Side-chain changes in a nanobody against tick LAMTOR5

Target, the Ragulator complex protein LAMTOR5 homolog from Ixodes scapularis: MEAPLVKCLDEILDSGAVGVICADKDGLALHSAGQVQLRAAGVITALASLAKQIDPSCDTTPTIHLESDSLDVYIQQKEQVSLAVYSTPKK

Starting nanobody: EVQLVESGGGLVQPGRSLTLSCAASGSIFSFYVEGWYRQAPGKQRELVAAILLFLEYSADSVKGRFTISRDNAKNSIYLQMNSLRPEDTALYYCARLDFFERAKEYWGQGTQVTVSS

Backbone model:
């Protein structure tokens, strides 16, 4: 079993019909799993960078939670890496 | 450098409960993937439970009996093990996947759980 923790993402995703994208500072996808569009990596990175500007004096980067009828997205950036978690919306 | 230290293992009778703890150095973060794995003698290591944000997974063999949780204030993750069976006997490992460090994997040393009458 190679990279056993990366493989557990498939199990987590199967339970919630979700996806994950990890992107670098330039919006290049570093890793992905589940039902995601890799072209969103740039948008995710841009959103996280803009959110950081809301309070530039704060050490911690805010978590972005996007809510829609079809999908919820949670985005956070740390050390110039952006991670987005896609989940099914609650009703 | 992150260090994961498991505790809470021991010898217990079938049907009893046990809580495993995993203390992480530094802060715990809901965007990390954390999990519990176990390895019985002569068997391959298997995923028992995992957590990412609020999304939880447990293996079919332990579903309904084991629950993973995270306490950010204590920098810890837990595995609550109920209705223990002899086949749950294994070395239990806490693990973390940090996508912010190029999907680096961190592993603890393991804590032994023995279920025997």
């Amino acid at each position: 079993m190679e990279a056993p923790l990366v493989k557990c993402l498939d199990e987590i995703l199967d339970s919630g019909a979700v996806g994950v994208i990890c992107a670098d500072k330039d919006g290049l996808a570093l890793h992905s799993a589940g039902q995601v569009q890799l072209r969103a990596a740039g948008v995710i990175t841009a959103l996280a960078s803009l959110a950081k500007q809301i309070d530039p004096s704060c050490d911690t980067t805010p978590t972005i939670h996007l809510e829609s009828d079809s999908l919820d997205v949670y985005i956070q950036q740390k050390e110039q890496v952006s991670l987005a978690v896609y989940s099914t919306p609650k009703k | 450098e992150v260090q994961l230290v498991e505790s809470g293992g021991g010898l217990v009778q079938p049907g009893r409960s046990l809580t495993l703890s995993c203390a992480a150095s530094g802060s715990i973060f809901s965007f990390y993937v954390e999990g519990w794995y176990r390895q019985a003698p002569g068997k391959q290591r298997e995923l028992v439970a995992a957590i990412l944000l609020f999304l939880e997974y447990s293996a079919d063999s332990v579903k309904g009996r084991f629950t993973i949780s995270r306490d950010n204030a204590k920098n810890s993750i837990y595995l609550q093990m109920n209705s223990l069976r002899p086949e749950d006997t294994a070395l239990y490992y806490c693990a973390r996947l940090d996508f912010f460090e190029r999907a680096k994997e961190y592993w603890g040393q393991g804590t032994q759980v023995t279920v025997s009458s």

The site spans a target helix carrying L5, C8, L9 and I12, and strands carrying Y74, Q76, K78, V81, L83 and V85. Numbering is sequential along each chain, with no antibody scheme. All structures and outcomes are computed predictions, not measurements. Each mutant is built on and compared with the current lead, initially the starting nanobody.

What does F54H do in CDR2?

Prediction: Binding is expected to stay about the same, so F54 remains. Histidine keeps the contact with target Y74, reaches K90 and hydrogen-bonds to the T88 backbone, while binder A95 loses target L5.

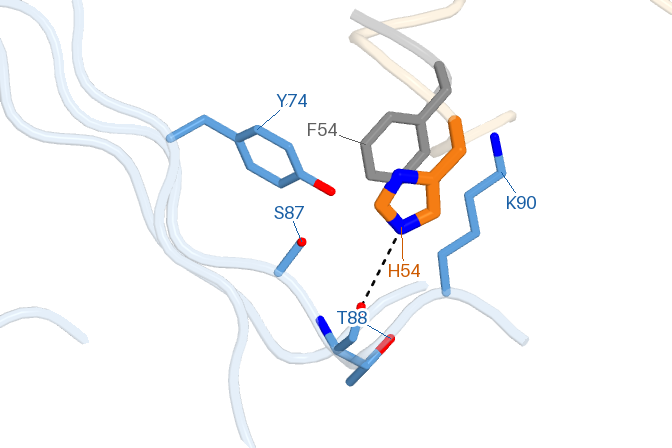
F54H beside target Y74, S87, T88 and K90, with the old side chain gray, the new one orange and target residues blue. Each close-up shows one of several predicted models, with close polar atoms joined by dashes; a bond that most other predictions lack is treated as absent in the text.

How does Y32S in CDR1 fare?

Prediction: The mutation is predicted to weaken binding and is dropped. The tyrosine only grazes target K78, yet the mutant cannot be placed reliably. So slight a contact does not explain the loss.

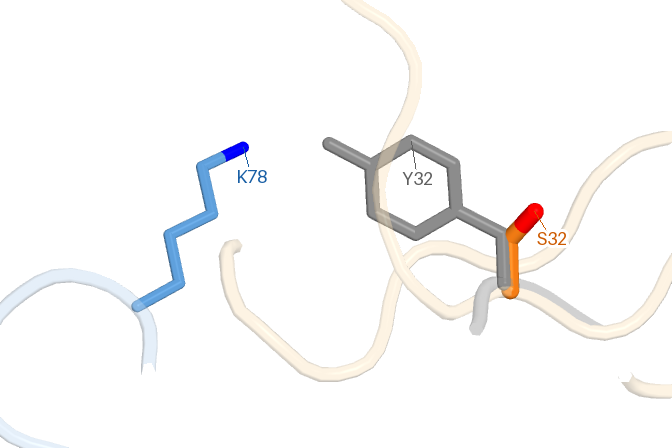
Y32S near target K78.

What follows from E56L in CDR2?

Prediction: Modelled binding hardly changes, and E56 stays. A glancing contact with target S15 becomes a hydrogen bond from the binder's backbone, which needs no particular side chain.

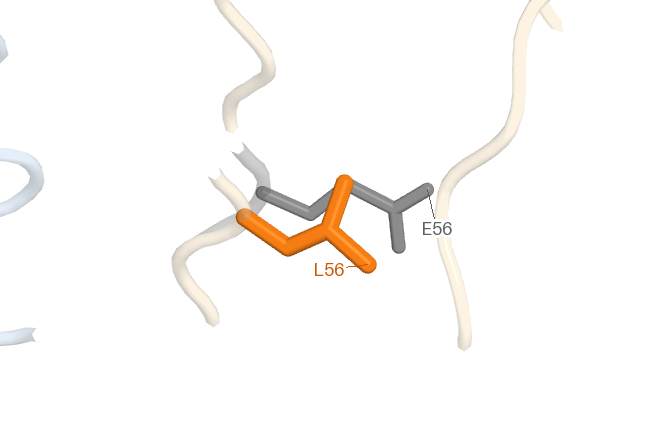
A close-up of E56L.

What happens with F31I in CDR1?

Prediction: It is predicted to strengthen binding, and this mutant becomes the current lead. Phenylalanine lies against target T63, Y74, I75, Q76, L83 and V85. Isoleucine keeps only Q76 and L83, but its backbone now hydrogen-bonds to Q76, and binder L52 meets target V85. The smaller side chain may let the loop settle against the strand.

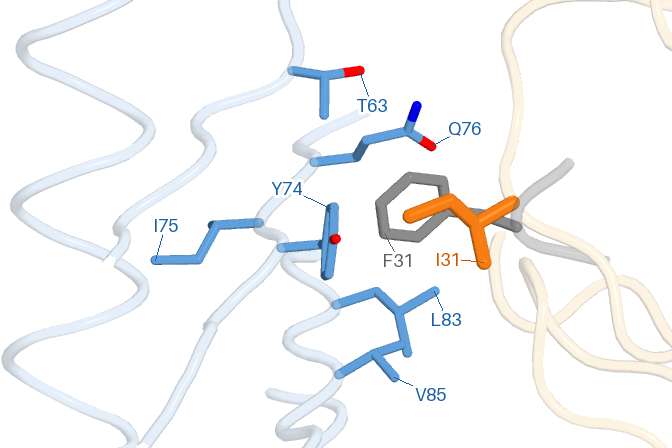
F31I among target T63, Y74, Q76, L83 and V85.

And E105Y in CDR3?

Prediction: Binding is predicted to weaken sharply, so E105 is retained. Glutamate rests against target A3, P4 and L5 and hydrogen-bonds to the L5 backbone. A carboxylate suits the exposed backbone NH groups at the start of a helix. Tyrosine probably cannot fill that role, and no dependable complex emerges.

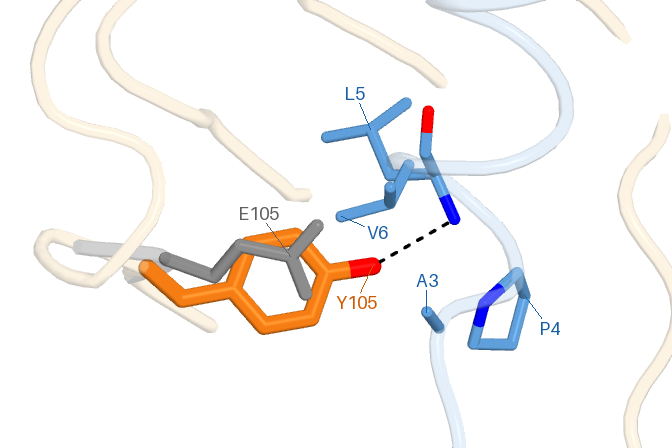
E105Y with target A3, P4, L5 and V6.

What is the effect of F100L in CDR3?

Prediction: This mutation is predicted to weaken binding greatly and is discarded. The phenylalanine ring covers target Q76, Q77, K78, V81 and L83, whereas leucine leaves the nanobody's placement uncertain. Leucine is also hydrophobic, so size and flatness may matter here.

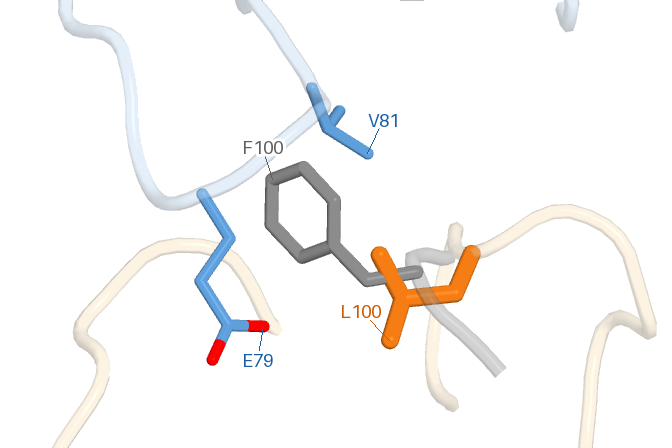
F100L near target E79 and V81.

How does CDR2 respond to L52D?

Prediction: Far weaker binding is predicted, and L52 stays. Leucine touches target V85, while aspartate yields no trustworthy arrangement. Burying a charge against a nonpolar surface is the likely cost.

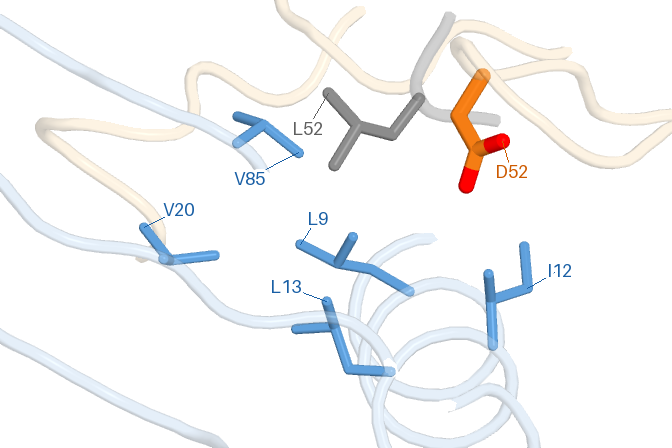
L52D amid target L9, I12, L13, V20 and V85.

What about F100A?

Prediction: Alanine is predicted to weaken binding severely and is not kept. No clear binding mode emerges, plausibly because a methyl group leaves most of the ring's space beside target V81 and L83 empty.

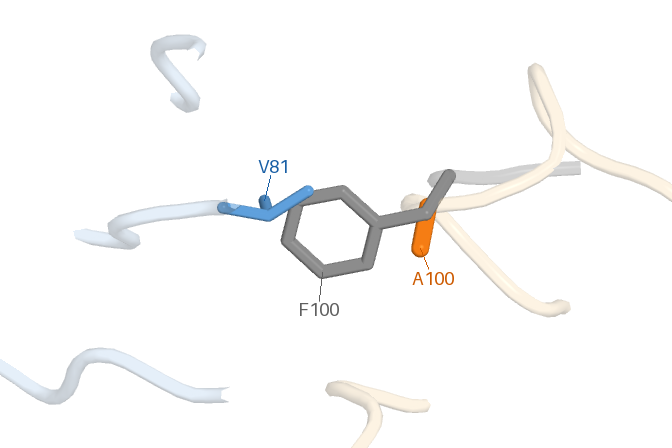
F100A next to target V81.

What does S30W do in CDR1?

Prediction: Binding is predicted to strengthen, so S30W joins F31I in the current lead. Serine only brushes target Q76 and K78, whereas tryptophan lies against both. These polar residues have hydrocarbon stems, which a broad ring can probably cover.

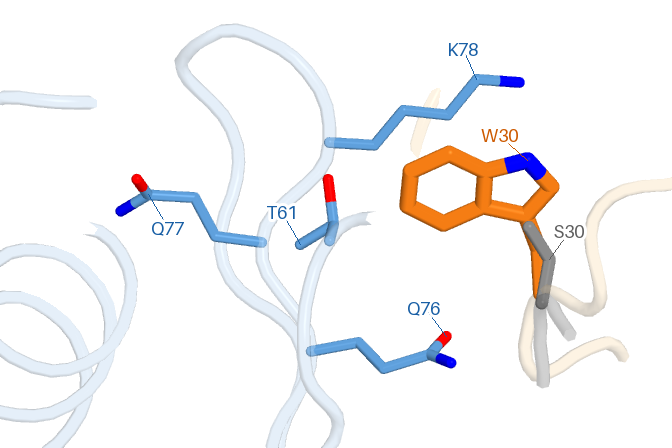
S30W beside target T61, Q76, Q77 and K78.

How does F99T in CDR3 turn out?

Prediction: Predicted binding weakens a great deal, and F99 remains. Phenylalanine contacts target L9, V20 and L83, bridging helix and strands. Small, polar threonine presumably cannot fill this hydrophobic space, and the mutant's position is unresolved.

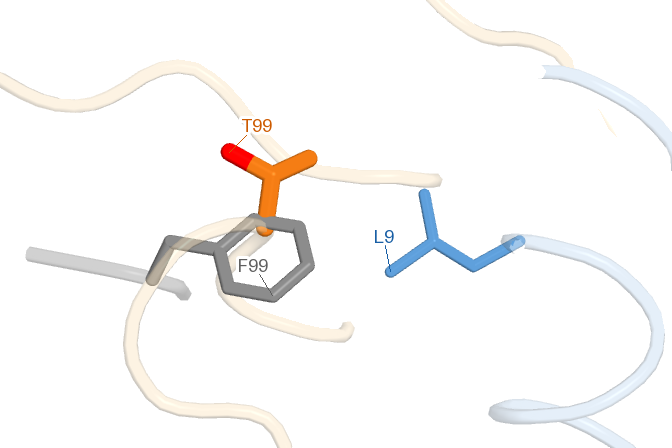
F99T near target L9.

What comes of I31L?

Prediction: The swap is predicted to weaken binding, so I31 stays. Leucine keeps target Q76, L83 and the backbone hydrogen bond, and adds Y74. However, hydrogen bonds from binder F29 to target Q76 and from binder Y37 to target L5 disappear. Isoleucine's branch near the backbone, absent in leucine and phenylalanine, may position the loop better.

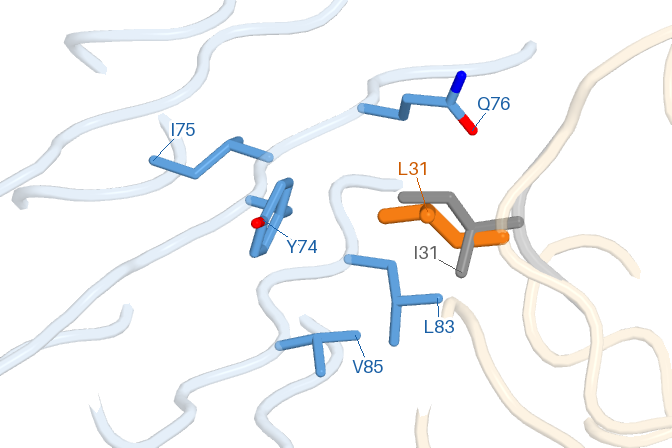
I31L among target Y74, I75, Q76, L83 and V85.

What does F54H do alongside S30W/F31I?

Prediction: Here it is predicted to strengthen binding, and it enters the current lead. Phenylalanine touches target Y74 and K90. Histidine gives up Y74, keeps K90 and hydrogen-bonds to the T88 backbone, as a polar ring can. The same bond brings no net gain in the starting nanobody, so the benefit seems to depend on the CDR1 mutations.

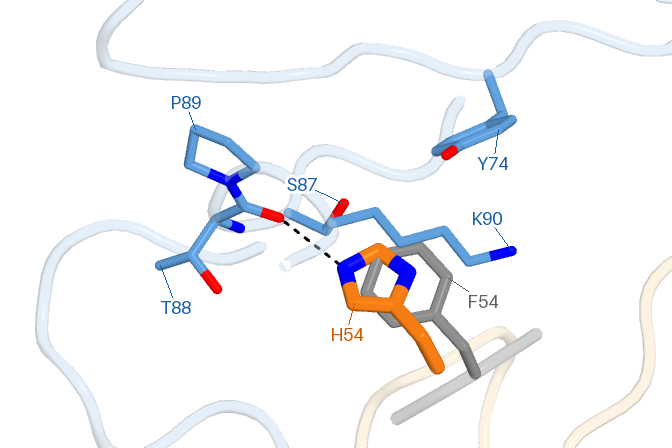
F54H with target Y74, S87, T88, P89 and K90.

And A50V in CDR2?

Prediction: Binding is predicted to be essentially unchanged, and A50 is kept. Valine retains target I12 and adds L5, but binder Y37 and E105 lose contacts with target P4. The gains and losses may cancel.

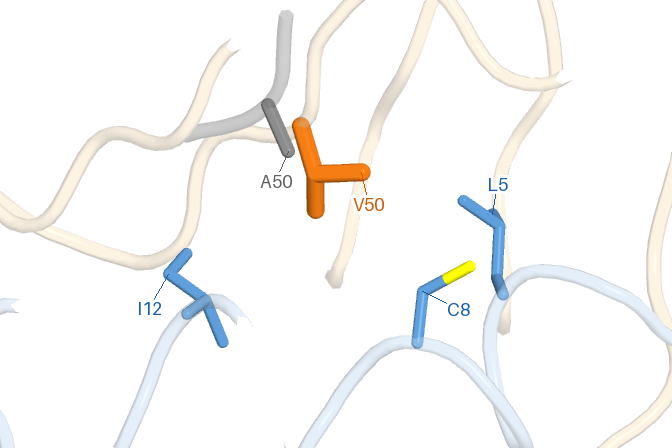
A50V beside target L5, C8 and I12.

How does F100W compare?

Prediction: Tryptophan is predicted to weaken binding and is set aside. It still meets target Q76, K78, V81 and L83 but loses Q77, and binder Y37 loses its hydrogen bond to target P4. The larger ring may shift how the nanobody sits.

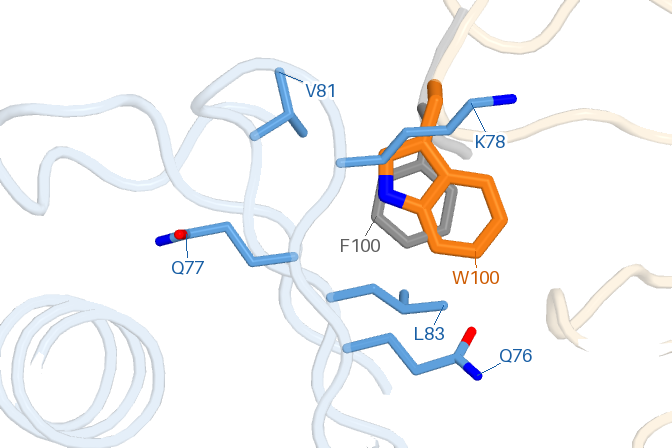
F100W among target Q76, Q77, K78, V81 and L83.

What happens with F100Y?

Prediction: Much weaker binding is expected, so F100 stays. Tyrosine adds only a hydroxyl, yet the complex can no longer be modelled with confidence. That group may find neither room nor a polar partner near target V81 and L83.

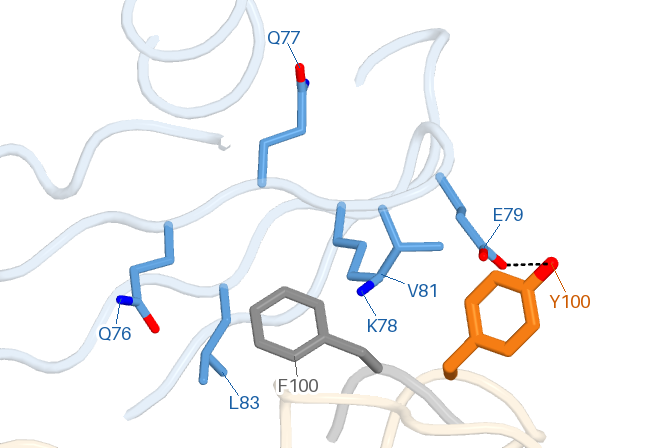
F100Y with target Q76, Q77, K78, E79, V81 and L83.

What is the effect of Y57Q in CDR2?

Prediction: It is predicted to weaken binding and is dropped. Tyrosine rests on target E11 and I12, while glutamine only skims them and S15, suggesting that this helix face suits a ring. Binder W30 also loses target T60, Q76 and Q77.

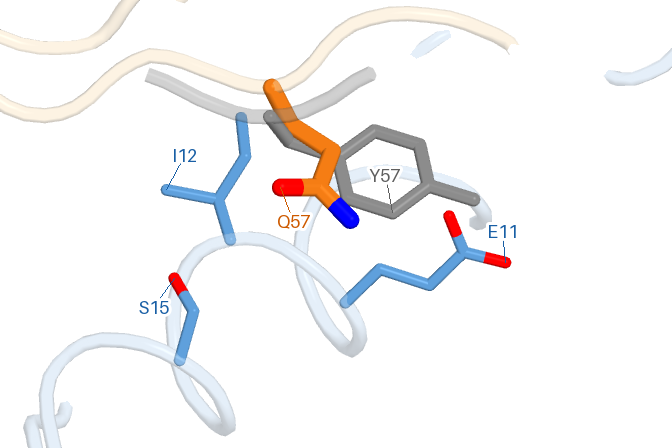
Y57Q near target E11, I12 and S15.

What follows from W30G?

Prediction: Modelled binding weakens, and W30 is retained. In the current lead, tryptophan covers target T60, Q76, Q77 and K78, whereas glycine scarcely reaches Q76. Binder F29 also loses its backbone hydrogen bond to target Q76. Like serine, glycine appears too small for this patch.

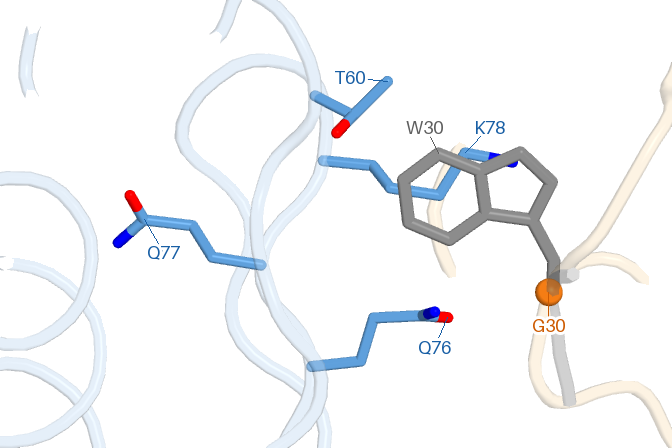
W30G beside target T60, Q76, Q77 and K78.

How does F100L fare with W30 and H54 present?

Prediction: It is predicted to weaken binding, though less drastically than before, and the current lead stands. Leucine keeps target K78 and V81 and adds E79, but loses Q76, Q77 and L83. Binder W30 now reaches target L83, perhaps compensating in part, while binder H54 loses its hydrogen bond to target T88.

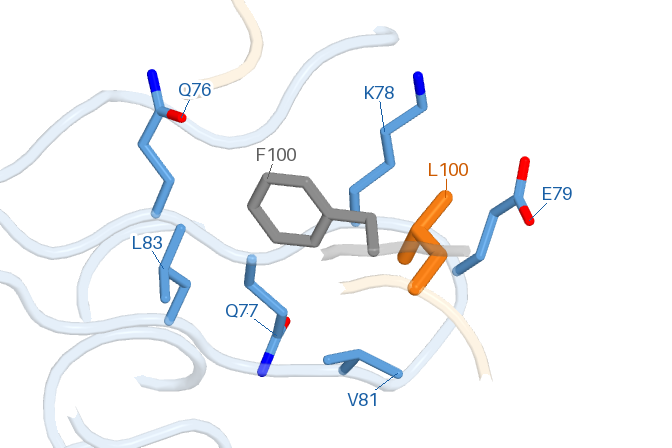
F100L among target Q76, Q77, K78, E79, V81 and L83.

The best design overall is S30W/F31I/F54H. It is predicted to bind far more strongly than the starting nanobody, with moderate confidence in the modelled interface.

Final sequence: EVQLVESGGGLVQPGRSLTLSCAASGSIFWIYVEGWYRQAPGKQRELVAAILLHLEYSADSVKGRFTISRDNAKNSIYLQMNSLRPEDTALYYCARLDFFERAKEYWGQGTQVTVSS

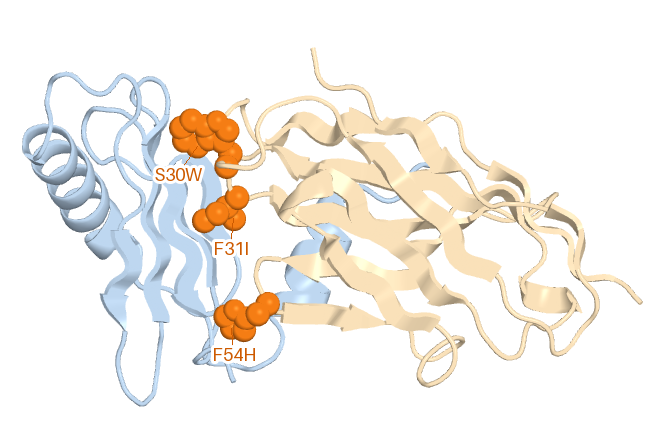
The final complex, with the target pale blue, the binder pale orange and the S30W/F31I/F54H side chains as orange spheres.

What does this target want from a binder?

The predictions favor a closely fitted hydrophobic center: binder F99 against target L9, V20 and L83, binder F100 against target Q76 to K78, V81 and L83, and binder L52 against target V85. Beside target Q76, they favor a broad ring at binder position 30 and isoleucine at 31. At the edges, they prefer binder Y57 on the target helix and side chains that hydrogen-bond to the target backbone, namely E105 and, with the CDR1 mutations present, H54.

Binder positions 50 and 56 tolerate the mutations tried, without predicted gain. The predictions argue against aspartate at 52, tyrosine at 105, the smaller residues tried at 30, 32, 57 and 99, and every tested replacement of F100, even by another aromatic.